Engineer: The target is a Verrucomicrobiota protein of the transcriptional regulator superfamily, possibly a single domain of it.

Target sequence: MKLSVKLDYACRALARMASRRPSGELSRIEELADVEAIPANYLVQILGELRNGGLIESRRGKQGGYLLARAPEEITLREVIALVQGDVFGSVANPVGGSGSTVAKTWKVLQDCFEQKASELTVRDLMPDTTDEMYYI

Starting minibinder: SERQDQKNEALMDLNDKYYDLYVGWQERANREGTEEAQRIAEAAVMELFGEHERERAAIKEAFAQ

Modelled complex:
């Protein structure tokens, strides 16, 4: 199992867009790439995949850009992982040999635990806690 | 500003163009299903990355003047 840099980039972009959802501010690729330290060309691919998967939308015109399609707490990490990286556990081609079925069953337990937890976590969990950077002096 | 909006629109148009090219290569490679087709698509996309970045830079430069 290997979680990709592409998934990390997707999660950073989603978290940033989520932080802007209350204000209605849309995110632009150039600014997202800069703020989240993501290569812009790669971000173009990532946002296209997220849009095609229905997790984000784009708007044209004045103040155009990208926004979450749903509230952050309605977008599970399970769906983000499935869309961007697919099956992170891969498939066991054939559980053969004297211990093959037991080995496969054990891996299935781990996979189920992972998928259950990934379904409980959402884009809301990727957002930093609200931090008051302004102080009265 | 209207100039910033125009720059953003031009960049969005450019990014949409290149996204379609990236997807086109990947879908073609997937349809063929061979390791050679995947290598050809990868090389084409790497070339497109260079072209894409050059065009983005040109748009930014045009709006910086």
């Amino acid at each position: 199992m290997k979680l990709s840099v592409k998934l990390d980039y997707a999660c950073r972009a989603l978290a940033r867009m989520a932080s802007r959802r209350p204000s209605g501010e849309l995110s632009r690729i150039e600014e997202l790439a800069d703020v989240e330290a993501i290569p812009a060309n790669y971000l173009v691919q990532i946002l296209g995949e997220l849009r095609n998967g229905g997790l984000i939308e784009s708007r044209r015109g004045k103040q155009g850009g990208y926004l979450l399609a749903r509230a952050p707490e309605e977008i599970t990490l399970r769906e983000v992982i499935a869309l961007v990286q697919g099956d992170v556990f891969g498939s066991v081609a054939n559980p053969v040999g004297g211990s093959g079925s037991t080995v496969a069953k054990t891996w299935k337990v781990l996979q189920d635990c992972f998928e259950q937890k990934a379904s409980e976590l959402t884009v809301r969990d990727l957002m930093p806690d609200t931090t008051d950077e302004m102080y009265y002096i | 500003s209207e100039r910033q909006d125009q720059k953003n629109e031009a960049l969005m148009d450019l990014n949409d163009k290149y996204y379609d090219l990236y997807v086109g290569w990947q879908e073609r490679a997937n349809r063929e299903g061979t390791e050679e087709a995947q290598r050809i698509a990868e090389a084409a996309v790497m070339e497109l990355f260079g072209e894409h970045e050059r065009e983005r830079a040109a748009i930014k430069e045009a709006f910086a003047q």

Analyst: All structures and binding outcomes here are predictions from modeled complexes, not measurements.

Engineer: The first step is D16I, in the binder's first helix. What happens?

Analyst: It ranks worse than the start, which remains the incumbent. Binder Asp16 forms salt bridges with target Arg51 and Arg60, which isoleucine cannot do. The mutant has no reliable placement on the target, so its contacts are uncertain.

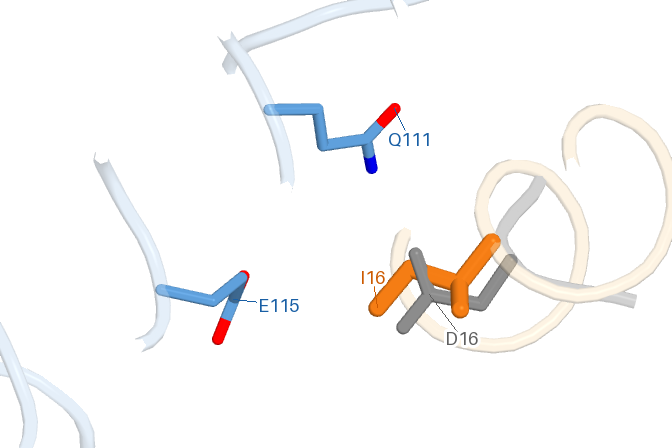
D16I with the old binder overlaid on the new pose, showing the old side chain in gray, the new in orange, and target Gln111 and Glu115 in blue. In every panel, a dashed line is a polar contact in that particular model; the text follows the consensus of the predictions, so the two can differ.

Engineer: What about Y19M, one turn along?

Analyst: Predicted affinity rises sharply, making this the incumbent. Binder Tyr19 lies against target Gln45 and Gly48, hydrogen bonding to Asn52 and the Gly48 backbone. Methionine instead nestles among target Val44, Leu47, Gly48, Arg51 and Tyr66. A flexible, nonpolar chain probably fits this largely hydrophobic patch better than a rigid ring.

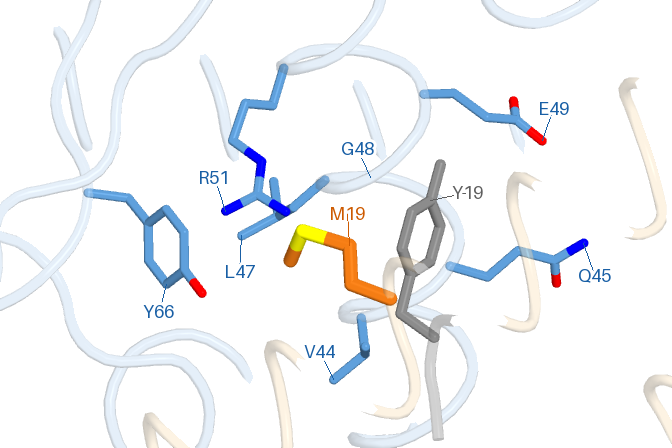
Y19M beside target Val44, Gln45, Leu47, Gly48, Glu49, Arg51 and Tyr66.

Engineer: And M12F, in the same helix?

Analyst: It is tolerated, ranking about level, and is not kept. Both side chains rest against target Arg60, Gly64, Gly65 and Tyr66, while binder Asp16 loses a hydrogen bond to that tyrosine. The surface seems to accept either hydrophobic shape.

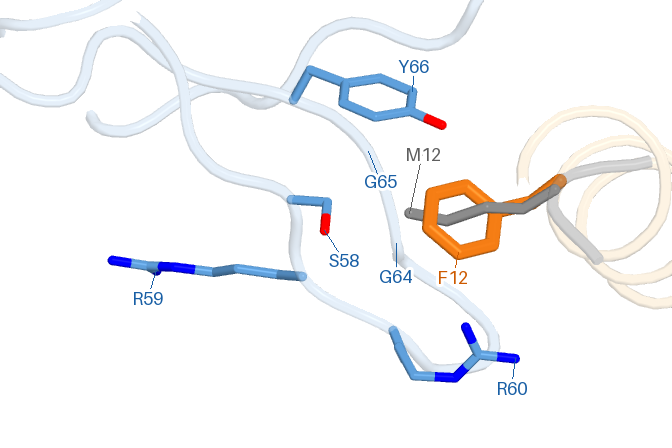
M12F against target Ser58, Arg59, Arg60, Gly64, Gly65 and Tyr66.

Engineer: How does L11N fare next door?

Analyst: It scores below the incumbent. Leucine and asparagine both touch target Glu30, so that contact does not explain the drop. Losses elsewhere may contribute: binder Glu9 leaves target Gly61 and Lys62, and binder Met19 leaves target Arg51.

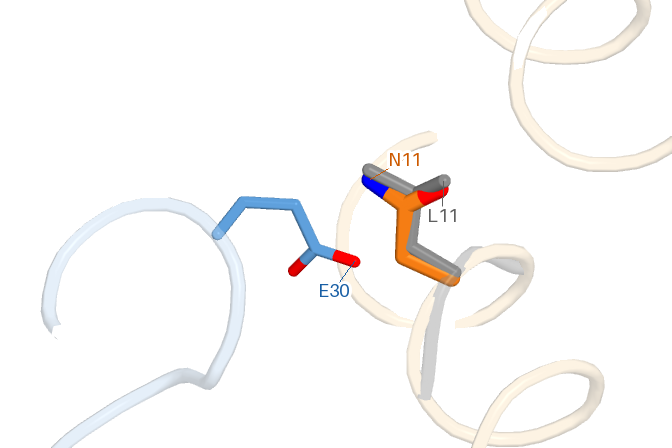
L11N next to target Glu30.

Engineer: What does R56A do in the second helix?

Analyst: It is predicted to be damaging. Binder Arg56 makes a salt bridge with target Glu30 and a hydrogen bond with target Asn41. Alanine, short and uncharged, keeps no lasting contact, which likely accounts for the cost.

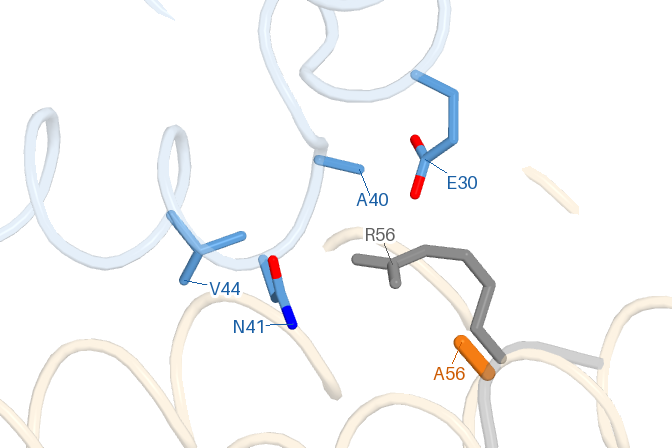
R56A with target Glu30, Ala40, Asn41 and Val44.

Engineer: And H52S, a turn earlier?

Analyst: Predicted affinity falls steeply. Binder His52 hydrogen bonds to target Asn41 and sits against both it and Val44. Serine may be too small to fill that space, though the mutant's position is too uncertain to tell.

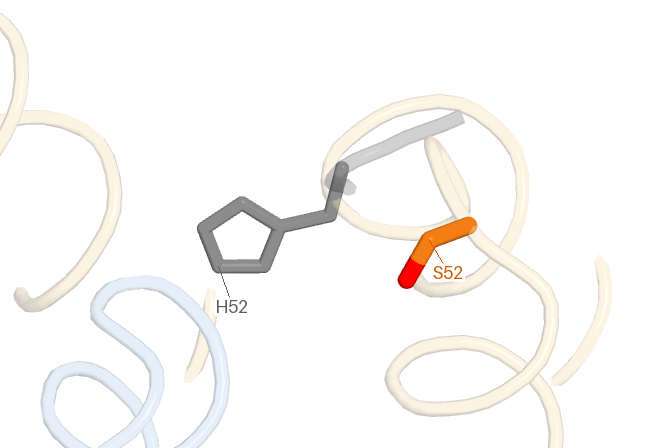
H52S, with the old binder overlaid on the new pose.

Engineer: What comes of combining L11G, D13A and F49R?

Analyst: The combination ranks far worse. Binder position 11 loses target Glu30, and position 13 loses its salt bridge to target Arg60. In the second helix, Arg49 still touches target Asn41 and Tyr42, as phenylalanine does. Glycine may also loosen the first helix, but the blame cannot be assigned to one mutation.

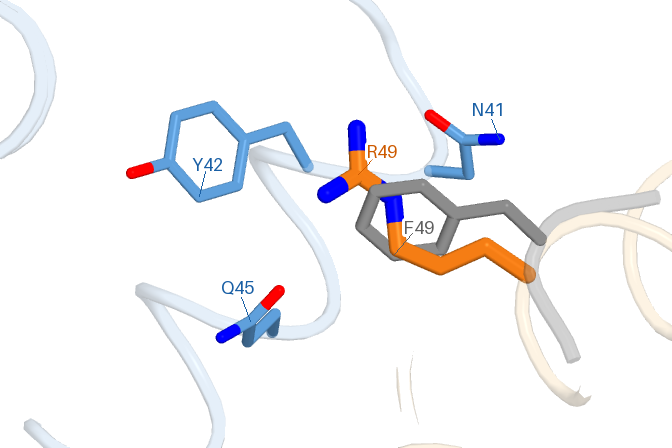
F49R near target Asn41, Tyr42 and Gln45.

Engineer: How does R56Q compare with the incumbent?

Analyst: It scores below it. Glutamine only grazes target Glu30 and Asn41, where arginine makes a salt bridge and a hydrogen bond. Together with the alanine result, this suggests that the position needs reach and positive charge.

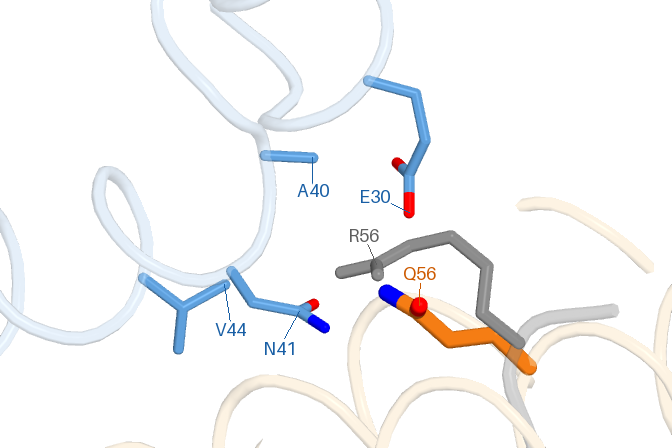
R56Q with target Glu30, Ala40, Asn41 and Val44.

Engineer: What does D16I do with binder Met19 in place?

Analyst: It is predicted to be severely damaging. Aspartate here pairs with target Arg51 and Arg60 and hydrogen bonds to Tyr66. Isoleucine merely leans on Arg60, apparently a poor substitute for that polar network in this design.

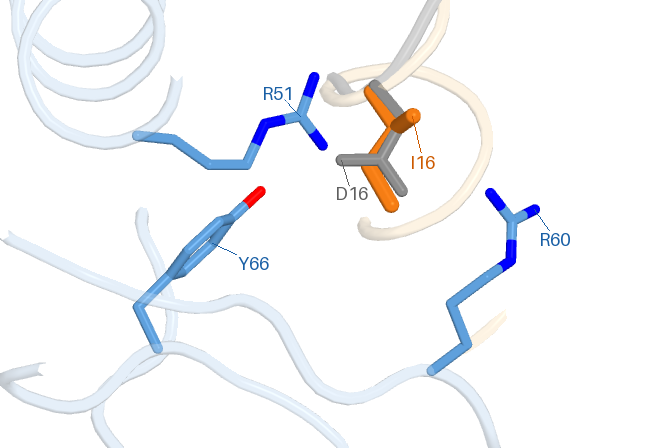
D16I among target Arg51, Arg60 and Tyr66.

Engineer: And Y22M, further along the first helix?

Analyst: It ranks better and joins Y19M in the incumbent. Both residues contact target Val44 and Gln45, so the direct contacts leave the gain unexplained. Binder Met19 now also reaches target Ile29, perhaps reflecting a closer fit of the helix.

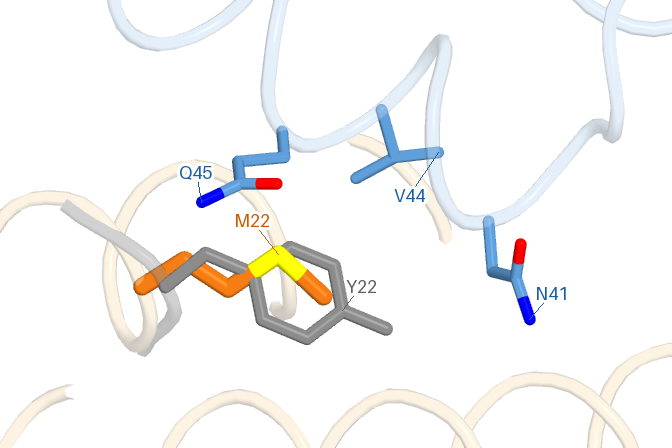
Y22M beside target Asn41, Val44 and Gln45.

Engineer: What about L11K, R56E and K60I together?

Analyst: Predicted affinity falls a long way. All three binder positions face target Glu30. Lys11 gains a salt bridge to it, but those from Arg56 and Lys60 vanish: Glu56 brings a like charge close, and Ile60 makes no stable contact. Repulsion and lost pairing plausibly outweigh the new bridge, although the mutations are not separated.

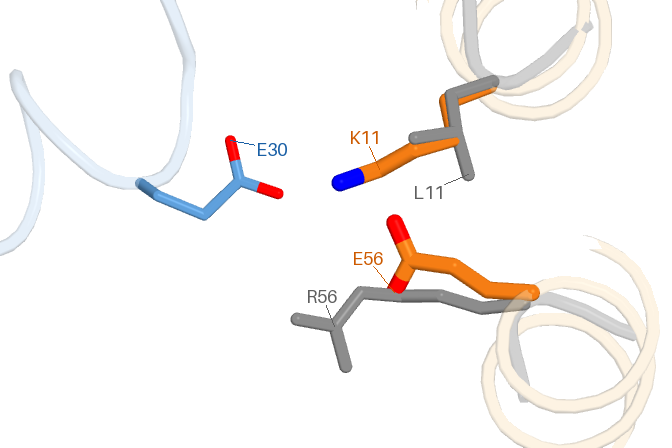
R56E and L11K around target Glu30, with the old binder overlaid on the new pose.

Engineer: And D16E with M19L and F49L?

Analyst: That set ranks worse. Binder Glu16 keeps the salt bridge to target Arg51 and hydrogen bonds to Ser58 and Tyr66, but touches Arg60 without pairing. Binder Leu19 lacks methionine's contacts with target Ile29 and Val44, and binder Leu49 lacks phenylalanine's with target Tyr42 and Gln45. Any of these losses could matter.

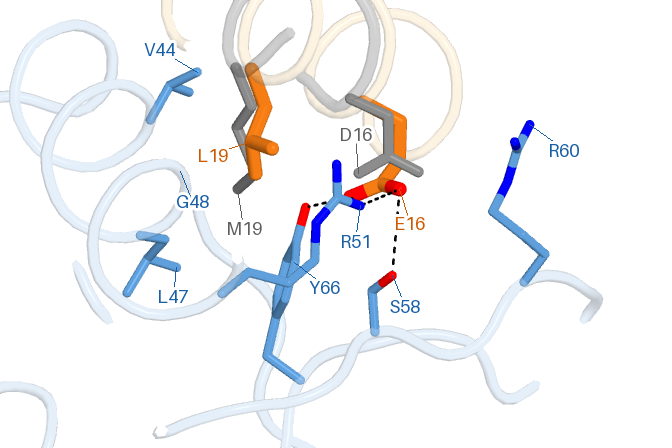
M19L and D16E with target Val44, Leu47, Gly48, Arg51, Ser58, Arg60 and Tyr66.

Engineer: How do M12F, Q26K and E53D fare together?

Analyst: They are predicted to be advantageous, and all three enter the incumbent. Binder Phe12 adds target Ser58 and Arg59 to methionine's contacts. Where binder Gln26 has no regular partner, lysine forms a salt bridge with target Glu49 and a hydrogen bond to the Leu83 backbone, despite target Lys6 nearby. Binder Asp53 hydrogen bonds to target Asn41, which glutamate only brushes. M12F alone is neutral in the earlier step, so the new polar contacts may be responsible, but neither is isolated.

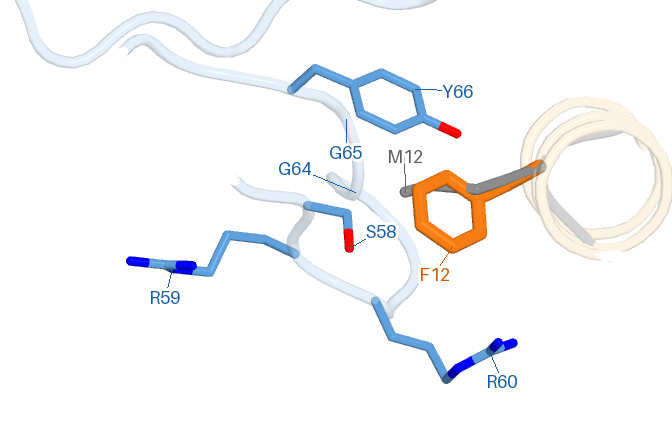
M12F against target Ser58, Arg59, Arg60, Gly64, Gly65 and Tyr66.

Engineer: What does D16I do to this incumbent?

Analyst: Here it is tolerated, with about the same rank, and binder Asp16 stays. The salt bridges to target Arg51 and Arg60 disappear, and isoleucine only skims Arg51, Ser58 and Tyr66. These contacts do not explain the tolerance; possibly the broader interface now depends less on this position.

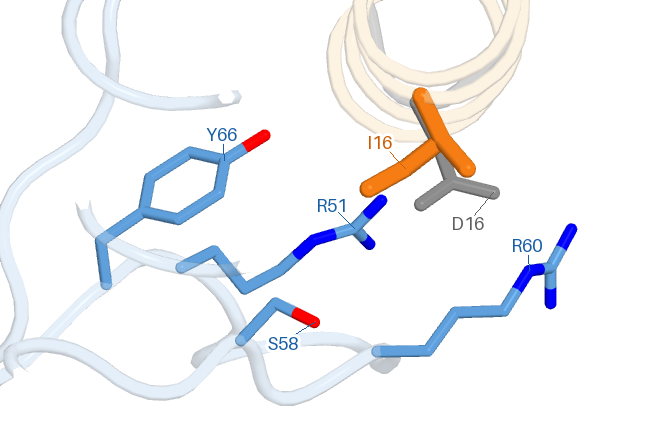
D16I near target Arg51, Ser58, Arg60 and Tyr66.

Engineer: And F49T, in the second helix?

Analyst: It scores below the incumbent. Binder Phe49 covers target Asn41, Tyr42 and Gln45, and its backbone hydrogen bonds to Asn41. Threonine retains only the packing against Asn41, suggesting that it is too small to span this surface.

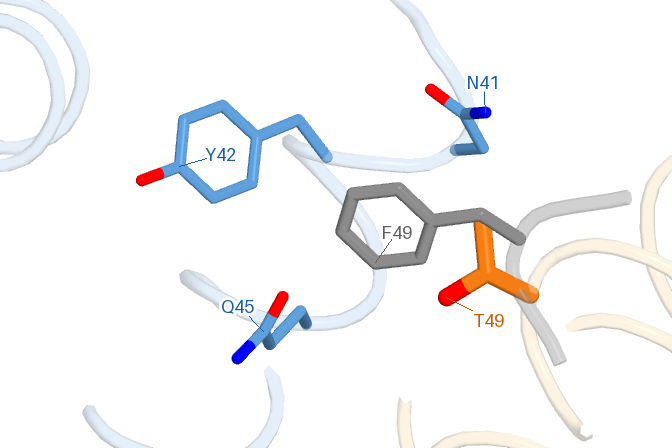
F49T beside target Asn41, Tyr42 and Gln45.

Engineer: What about Y18E, in the first helix?

Analyst: It ranks far worse. Binder Tyr18 hardly reaches target Val44, whereas glutamate sits against it. Elsewhere, binder Phe12, Asp13 and Lys26 lose their links to target Ser58, Arg60 and Leu83, respectively. A charge beside valine may be costly, or the tyrosine may support the binder's own fold.

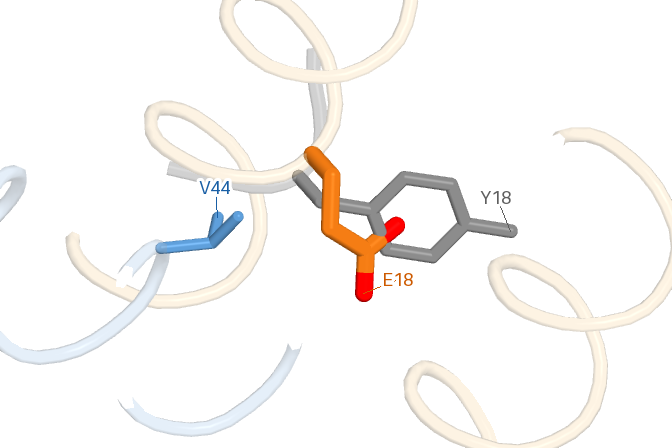
Y18E next to target Val44.

Engineer: Which design ranks best overall?

Analyst: The one carrying M12F, Y19M, Y22M, Q26K and E53D. It scores far above the start, and its interface is modeled with confidence.

Its sequence: SERQDQKNEALFDLNDKYMDLMVGWKERANREGTEEAQRIAEAAVMELFGEHDRERAAIKEAFAQ

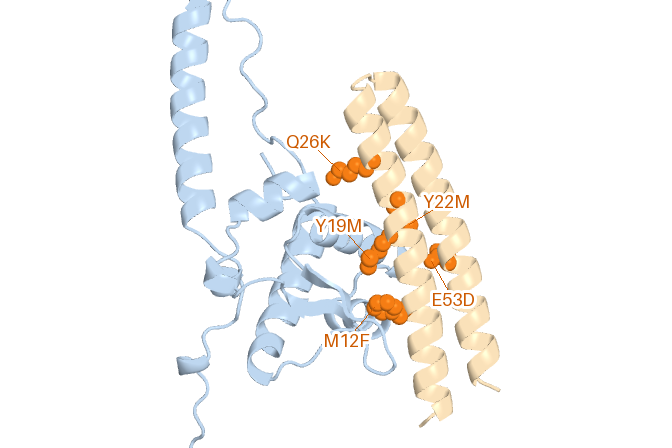
The whole final complex, with the target in pale blue, the binder in pale orange and side chains that differ from the start as orange spheres.

Engineer: So what does this target want from a binder?

Analyst: The predictions favor a nonpolar center bordered by complementary charges. On the binder's first helix, that means methionine at 19 and 22, facing the target helix around Val44 and Gly48, and methionine or phenylalanine at 12, against target Arg60 and Tyr66. Aspartates at binder positions 13 and 16 meet the target's arginines, although the need for Asp16 depends on the surrounding design. Binder Leu11 and Tyr18 are worth keeping despite their sparse contacts.

On the second helix, the predictions favor bulky Phe49 and His52 around target Asn41, and positive Arg56 by target Glu30. Binder Lys26, Asp53 and Lys60 add polar contacts, but their support, like that for Asp13, comes only from combined mutations. The choices to avoid in the binder are small residues at 49 or 52, a neutral or acidic residue at 56, glutamate at 18, and tyrosine at 19 or 22.